# Side-chain replacements in a minibinder against a DUF1987 domain-containing protein

The target was a DUF1987 domain-containing protein from a Bacteroidota bacterium.

Target sequence: MEALIIDPTRTTPLIHLDPDNGRLELSGISRPEDVRTFYYPVLEWISRFADELETSASLYTSDNPLTLNLRFTYFNSSSAKFLFDILSSFNEIHLSGIPVRVNWMYNEEDEDVYEAGKELSEMLEMPFEYMAVP

Starting binder sequence: MSENEEARDFLRFVQAAARRKGIDDVEEFYSEAGEELYEDFEEFLEERSEDEIREFFDEEERRR

Predicted starting complex, target first:
């Protein structure tokens, strides 16, 4: 499957979705001018990836799960909806029987980012691994 | 006051809205009404002072 790679800007995050190289990452700052235009290609990519997992699911085990890395320094409320949808898509993959791990990385001084991760985890009933970064 | 306070408060606002409607499935609630909830949250913020917003979320925390 072709990777989706979007370089970061001052208002949009880095998107690096490349499962062949073991990298699924969203990071940085998210306050897009048009949040739908930015995130819909990401959601469409994830939908296609989920379909392809029917033929490649055996690559992922409890010891080597499908791993999503999230390292936001800021995201606004409109971005939160799309982040919720992204995580919901990975939760559906997990509920289908594929081991999934979500790493929620945050600057250790940003308690609000940590707490936002906890709120998303509660809303989705999906556990995250929380990782403070100096 | 961090730049990320608003996103956290929005997610708490969504959960509070579900709780007040007696809705157990927050994921389905948010998926169906997400954009309306964003507009409701913006109105909620426009109508309230910082002290009133803090008091609202303090009260909601006690209800969890």
């Amino acid at each position: 499957m072709e990777a989706l790679i979007i370089d970061p800007t001052r208002t949009t995050p880095l998107i690096h979705l490349d499962p062949d190289n073991g990298r699924l990452e969203l990071s940085g700052i998210s306050r897009p001018e048009d949040v739908r235009t930015f995130y819909y290609p990401v959601l469409e990519w994830i939908s296609r990836f989920a379909d392809e997992l029917e033929t490649s699911a055996s690559l992922y085990t409890s010891d080597n799960p499908l791993t999503l890395n999230l390292r936001f320094t800021y995201f606004n409320s409109s971005s939160a909806k799309f982040l919720f949808d992204i995580l919901s898509s990975f939760n559906e993959i997990h509920l289908s029987g594929i081991p999934v791990r979500v790493n929620w990385m945050y600057n250790e001084e940003d308690e609000d980012v940590y707490e936002a991760g906890k709120e998303l985890s509660e809303m989705l009933e999906m556990p995250f691994e929380y990782m403070a970064v100096p | 006051m961090s730049e990320n306070e608003e996103a956290r408060d929005f997610l708490r606002f969504v959960q509070a809205a579900a709780r007040r409607k007696g809705i157990d499935d927050v994921e389905e609630f948010y998926s169906e009404a997400g954009e309306e909830l964003y507009e409701d949250f913006e109105e909620f913020l426009e109508e309230r002072s910082e002290d009133e917003i803090r008091e609202f979320f303090d009260e909601e925390e006690r209800r969890r």

All structures and binding effects described here were computed, and none was measured in an experiment.

## 1. Leu11 to Ala

Replacing Leu11 in the binder's first helix with Ala was predicted to be very harmful. The leucine had rested against the target's Ala116, Glu119, Leu120 and Met123, whereas the variant could not be placed reliably. A methyl group was probably too small to fill this largely nonpolar site. The starting design remained the running best.

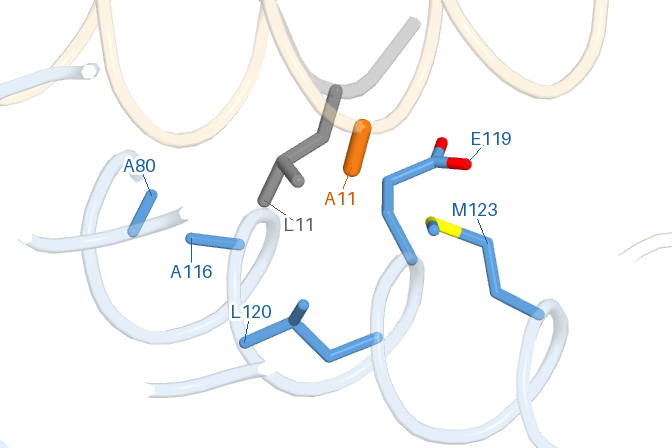
Leu11 to Ala near Ala116, Glu119, Leu120 and Met123, with the old side chain gray, the new one orange and target residues blue. The close-ups each come from a single predicted structure, whose polar contacts are dashed; the description keeps to bonds found in a majority of the models.

## 2. Tyr38 to His

The calculation favored His in place of Tyr38, in the binder's second helix. Both rings lay against the target's Ser77 and Ser78, but histidine added a hydrogen bond to Ser77. Its compact, polar ring seemed better matched to these small hydroxyl-bearing residues. This variant became the running best.

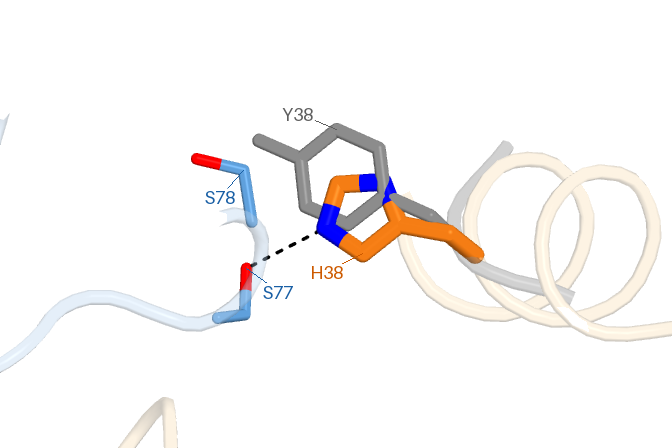
Tyr38 to His beside the target's Ser77 and Ser78.

## 3. Ser2 to His

Changing Ser2, in the binder's N-terminal loop, to His was predicted to be harmless, with no clear gain. Serine only grazed the target's Asp112 in the running best, while histidine formed a hydrogen bond to the target's Arg31. A bond from a presumably mobile terminus may have been worth little, and Ser2 was retained.

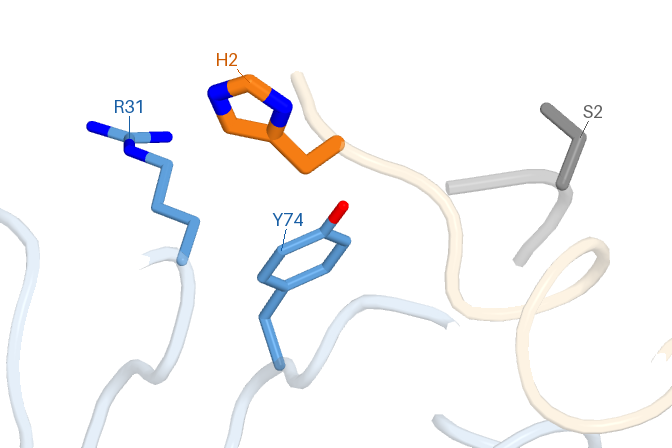
Ser2 to His near the target's Arg31 and Tyr74, with the old binder superposed on the new pose.

## 4. Glu35 to Ile

Ile in place of Glu35, in the binder's second helix, was predicted to diminish binding. Glutamate had formed a salt bridge with the target's Arg36, which the uncharged isoleucine merely brushed. The lost charge pairing was the likely cost, and the replacement was discarded.

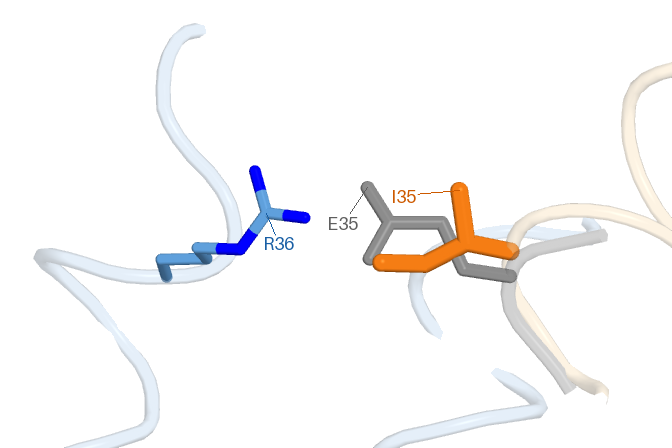
Glu35 to Ile beside the target's Arg36.

## 5. Gln15 to Glu

Replacing Gln15 in the binder's first helix with Glu was strongly disfavored by the calculation. Glutamine had hydrogen-bonded to the target's Glu119 and leaned against Met123. Glutamate, although similar in shape, brought a negative charge close to the target's Glu119 and Glu122, suggesting repulsion as the cause. The running best was unchanged.

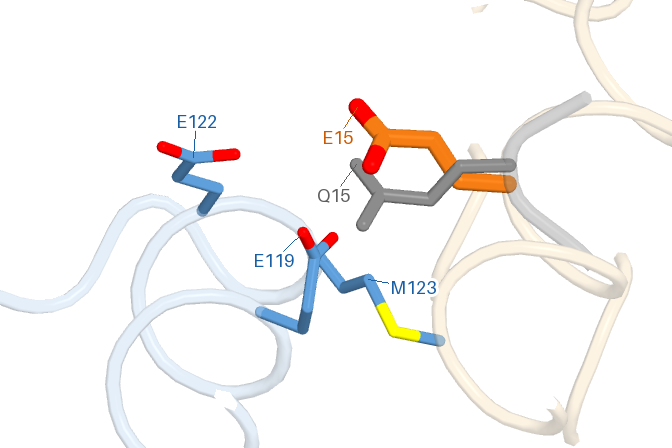
Gln15 to Glu near the target's Glu119, Glu122 and Met123.

## 6. Met1 to Leu

The replacement of the binder's Met1 with Leu was predicted to be neutral. Neither side chain made lasting contact with the target from this terminal position, which probably explained the indifference. Met1 stayed.

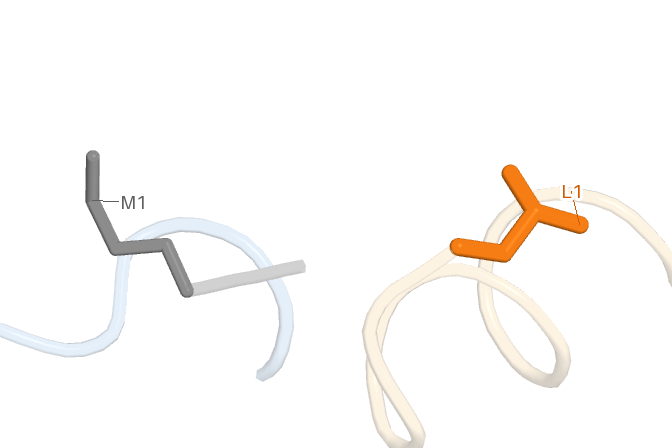
Met1 to Leu, with the old binder superposed on the new pose and no target residue near enough to be drawn.

## 7. Glu27 to Tyr

The calculation disfavored Tyr at Glu27, in the binder's second helix. Glutamate had lain against the target's Phe84 and Leu124 and hydrogen-bonded to Ser88. Tyrosine still touched these residues but hydrogen-bonded to the target's Asp85 instead, while the binder's Tyr30 lost contact with the target's Met123. The bulky ring may have disturbed neighboring packing, and it was not adopted.

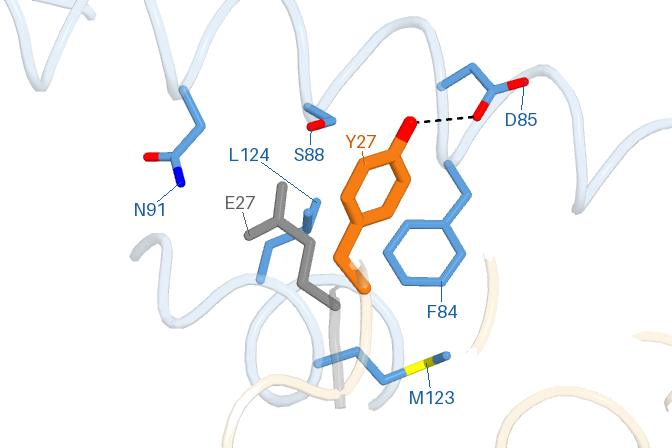
Glu27 to Tyr among the target's Phe84, Asp85, Ser88 and Leu124.

## 8. Gln15 to Phe

Phe in place of the binder's Gln15 was predicted to boost binding. The hydrogen bond to the target's Glu119 gave way to a ring lying across Glu119, Glu122 and Met123. Elsewhere, the binder's His38 gained a hydrogen bond to the backbone of target Ser78, and its Asn4 lost contact with target Asp112. Unlike glutamate, phenylalanine could cover methionine and the aliphatic parts of the acidic side chains without repulsion, a plausible source of the gain. This became the running best.

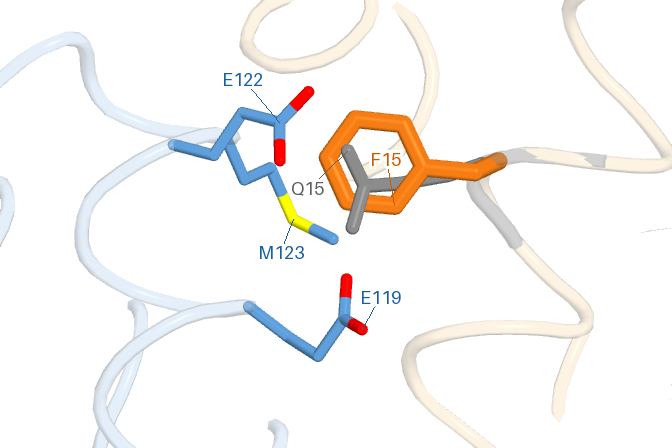
Gln15 to Phe near the target's Glu119, Glu122 and Met123.

## 9. Glu27 to Val

Changing the binder's Glu27 to Val was predicted to diminish binding sharply. Valine preserved the contacts with the target's Phe84 and Leu124 but could not hydrogen-bond to Ser88. That loss may have contributed, as may the poor helix propensity of a β-branched residue. Glu27 was kept.

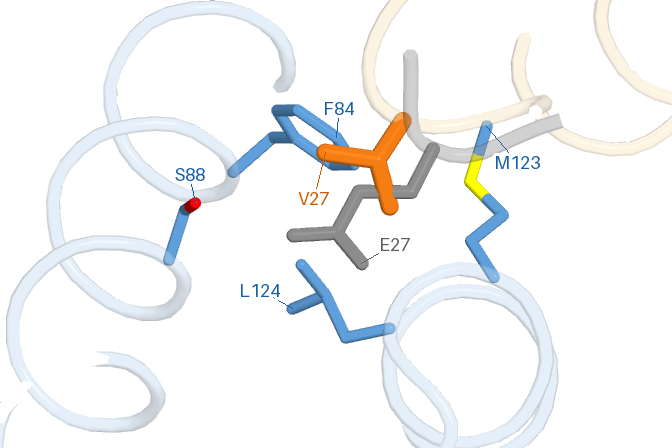
Glu27 to Val near the target's Phe84, Ser88 and Leu124.

## 10. Phe41 to Tyr

Replacing Phe41 in the binder's second helix with Tyr was predicted to be harmful. Phenylalanine had only skimmed the target's Ser77, and tyrosine made no persistent contact. The binder's Asn4 regained contact with target Asp112, but Asn4 and His38 lost their hydrogen bonds to the target backbone at Phe75 and Ser78, respectively. The added hydroxyl may therefore have acted indirectly by shifting the binder. The replacement was dropped.

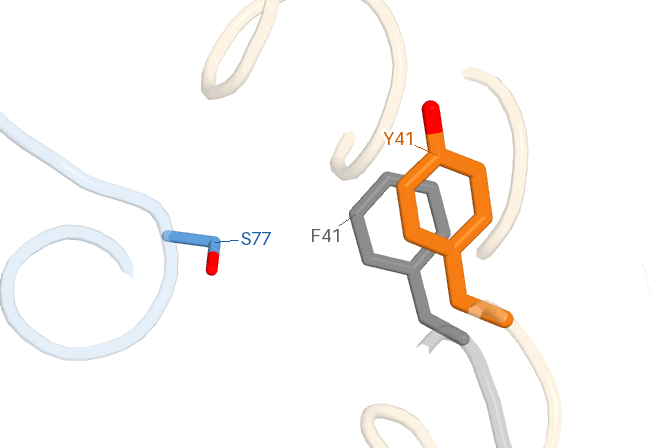
Phe41 to Tyr near the target's Ser77.

## 11. Arg64 to Tyr

The calculation strongly disfavored Tyr in place of Arg64, at the binder's C-terminus. Arginine had formed salt bridges with the target's Glu119 and Glu122, whereas tyrosine found no stable partner. Renewed contact between binder Asn4 and target Asp112 did not compensate. A positive charge appeared important beside this acidic patch, and Arg64 remained.

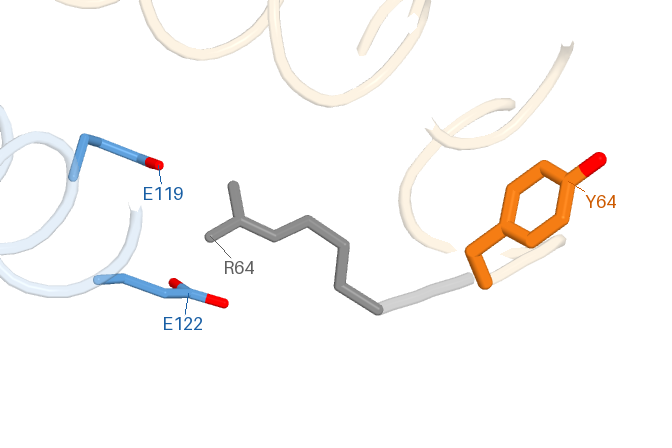
Arg64 to Tyr near the target's Glu119 and Glu122.

## 12. Tyr30 to Glu

Glu in place of Tyr30, in the binder's second helix, was predicted to be severely harmful. Tyrosine had contacted the target's Lys81, Phe84 and Met123 and hydrogen-bonded to the Lys81 backbone. No dependable binding geometry emerged for the variant, perhaps because a carboxylate would be costly to bury against phenylalanine and methionine. The running best stood.

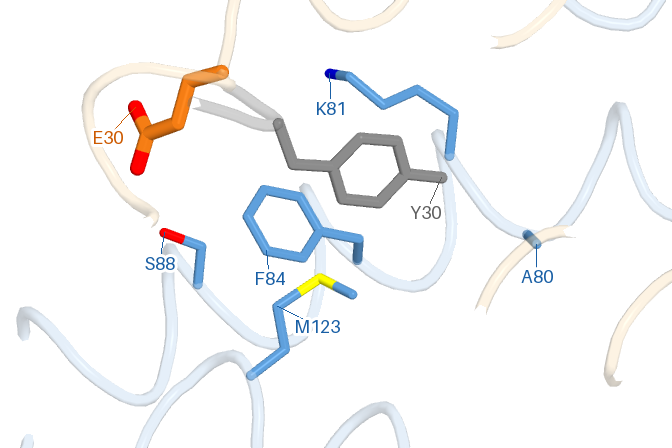
Tyr30 to Glu near the target's Lys81, Phe84 and Met123, with the variant superposed on the earlier design's pose.

## 13. Tyr30 to Met

Replacing the binder's Tyr30 with Met was predicted to boost binding greatly. Methionine kept the contacts with the target's Phe84 and Met123 but gave up those with Lys81, including the hydrogen bond. The binder's Phe10 now reached target Lys81 and its Phe41 settled against target Ser77, while its Glu27 lost the hydrogen bond to target Ser88. A flexible, nonpolar side chain probably suited this hydrophobic site and let the helices seat more closely. The variant became the running best.

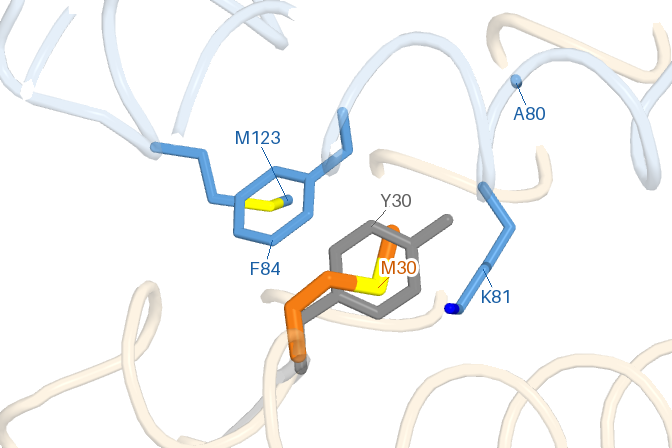
Tyr30 to Met near the target's Lys81, Phe84 and Met123.

## 14. Glu27 to Lys

Lys at the binder's Glu27 was heavily disfavored by the calculation. Glutamate had rested against the target's Phe84 and Leu124; lysine kept Phe84, exchanged Leu124 for Ser88 and formed a salt bridge with Glu92. The binder's Arg8 and Leu11 gained contacts with target Asp112 and Ala80, respectively, but its Phe10, Phe15 and Met30 lost theirs with target Lys81, Glu119 and Met123. This rearrangement may have outweighed the salt bridge, although no single lost contact explained why Tyr, Val and Lys all fared worse than Glu. Glu27 again stayed.

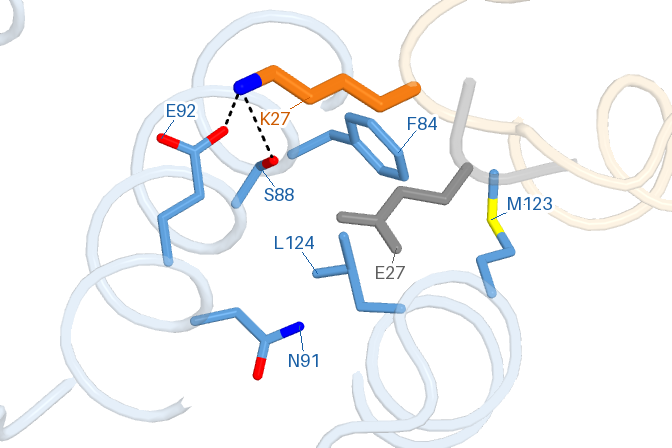
Glu27 to Lys near the target's Phe84, Ser88, Glu92 and Leu124.

## 15. Arg8 to Lys

Exchanging Arg8 in the binder's first helix for Lys was predicted to be harmless. Lysine reproduced the salt bridges with the target's Asp112 and Glu115 and the packing against Glu115 and Ala116, suggesting that either cation sufficed. The binder's Arg12 lost its salt bridges to target Glu115 and Glu119, and its Phe15 lost contact with Glu119, with no evident net cost. The running best kept Arg8.

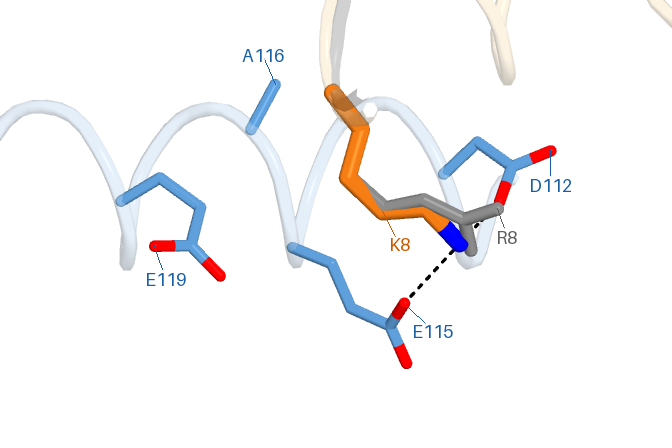
Arg8 to Lys near the target's Asp112, Glu115 and Ala116.

## 16. Val26 to Met

Met in place of Val26, in the binder's second helix, was predicted to diminish binding substantially. Valine had touched the target's Met123, and methionine reached Phe84 as well. The binder's Asn4 gained a hydrogen bond to target Asp110, and its Leu11 met target Ala80. However, binder Met30 lost Met123, Phe15 lost Glu119, and His38 lost its bond to the Ser78 backbone. The longer side chain probably crowded a site already filled, and it was not carried forward.

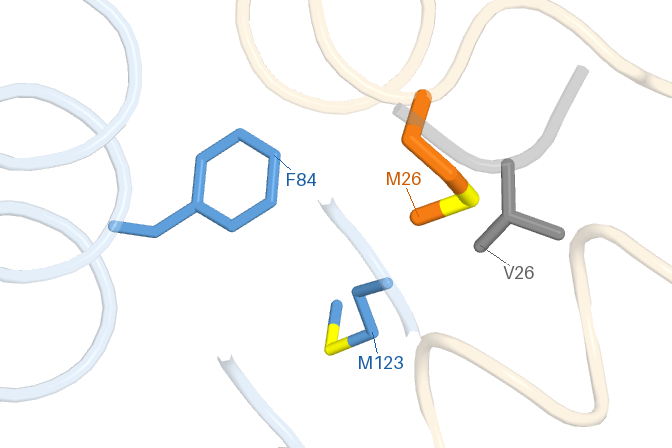
Val26 to Met near the target's Phe84 and Met123.

## What the predictions favored

The best design overall combined Tyr38 to His, Gln15 to Phe and Tyr30 to Met. It had a confidently modelled interface and was strongly favored over the start by the calculation.

Final binder sequence: MSENEEARDFLRFVFAAARRKGIDDVEEFMSEAGEELHEDFEEFLEERSEDEIREFFDEEERRR

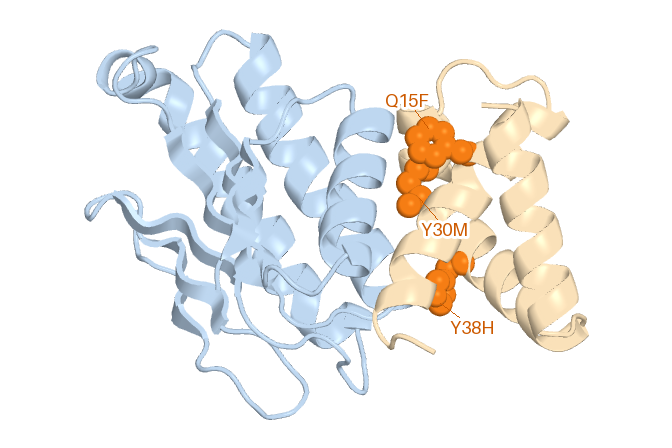
The final complex, with the target pale blue, the binder pale orange and the side chains that differ from the start as orange spheres.

The predictions favored well-fitted nonpolar side chains around the target's Phe84, Leu120 and Met123: leucine at binder position 11, phenylalanine at 15, compact valine at 26 and flexible methionine at 30. The target's acidic stretch from Asp112 to Glu122 called for positive charge, supplied by binder Arg64, Arg or Lys at 8 and the untested Arg12. Elsewhere on the binder, the calculation preferred glutamate at 35, facing target Arg36, and at 27, beside target Phe84 and Leu124, with histidine at 38 and phenylalanine at 41 near target Ser77. Binder positions 1 and 2 tolerated the replacements tried.

The changes predicted to be harmful included shrinking binder residue 11, lengthening 26, placing an acid at 15 or 30, removing the charge at 35 or 64, and adding a hydroxyl at 41. New contacts at 26 or 27 were poor bargains when they came at the expense of neighboring packing against the target's Met123.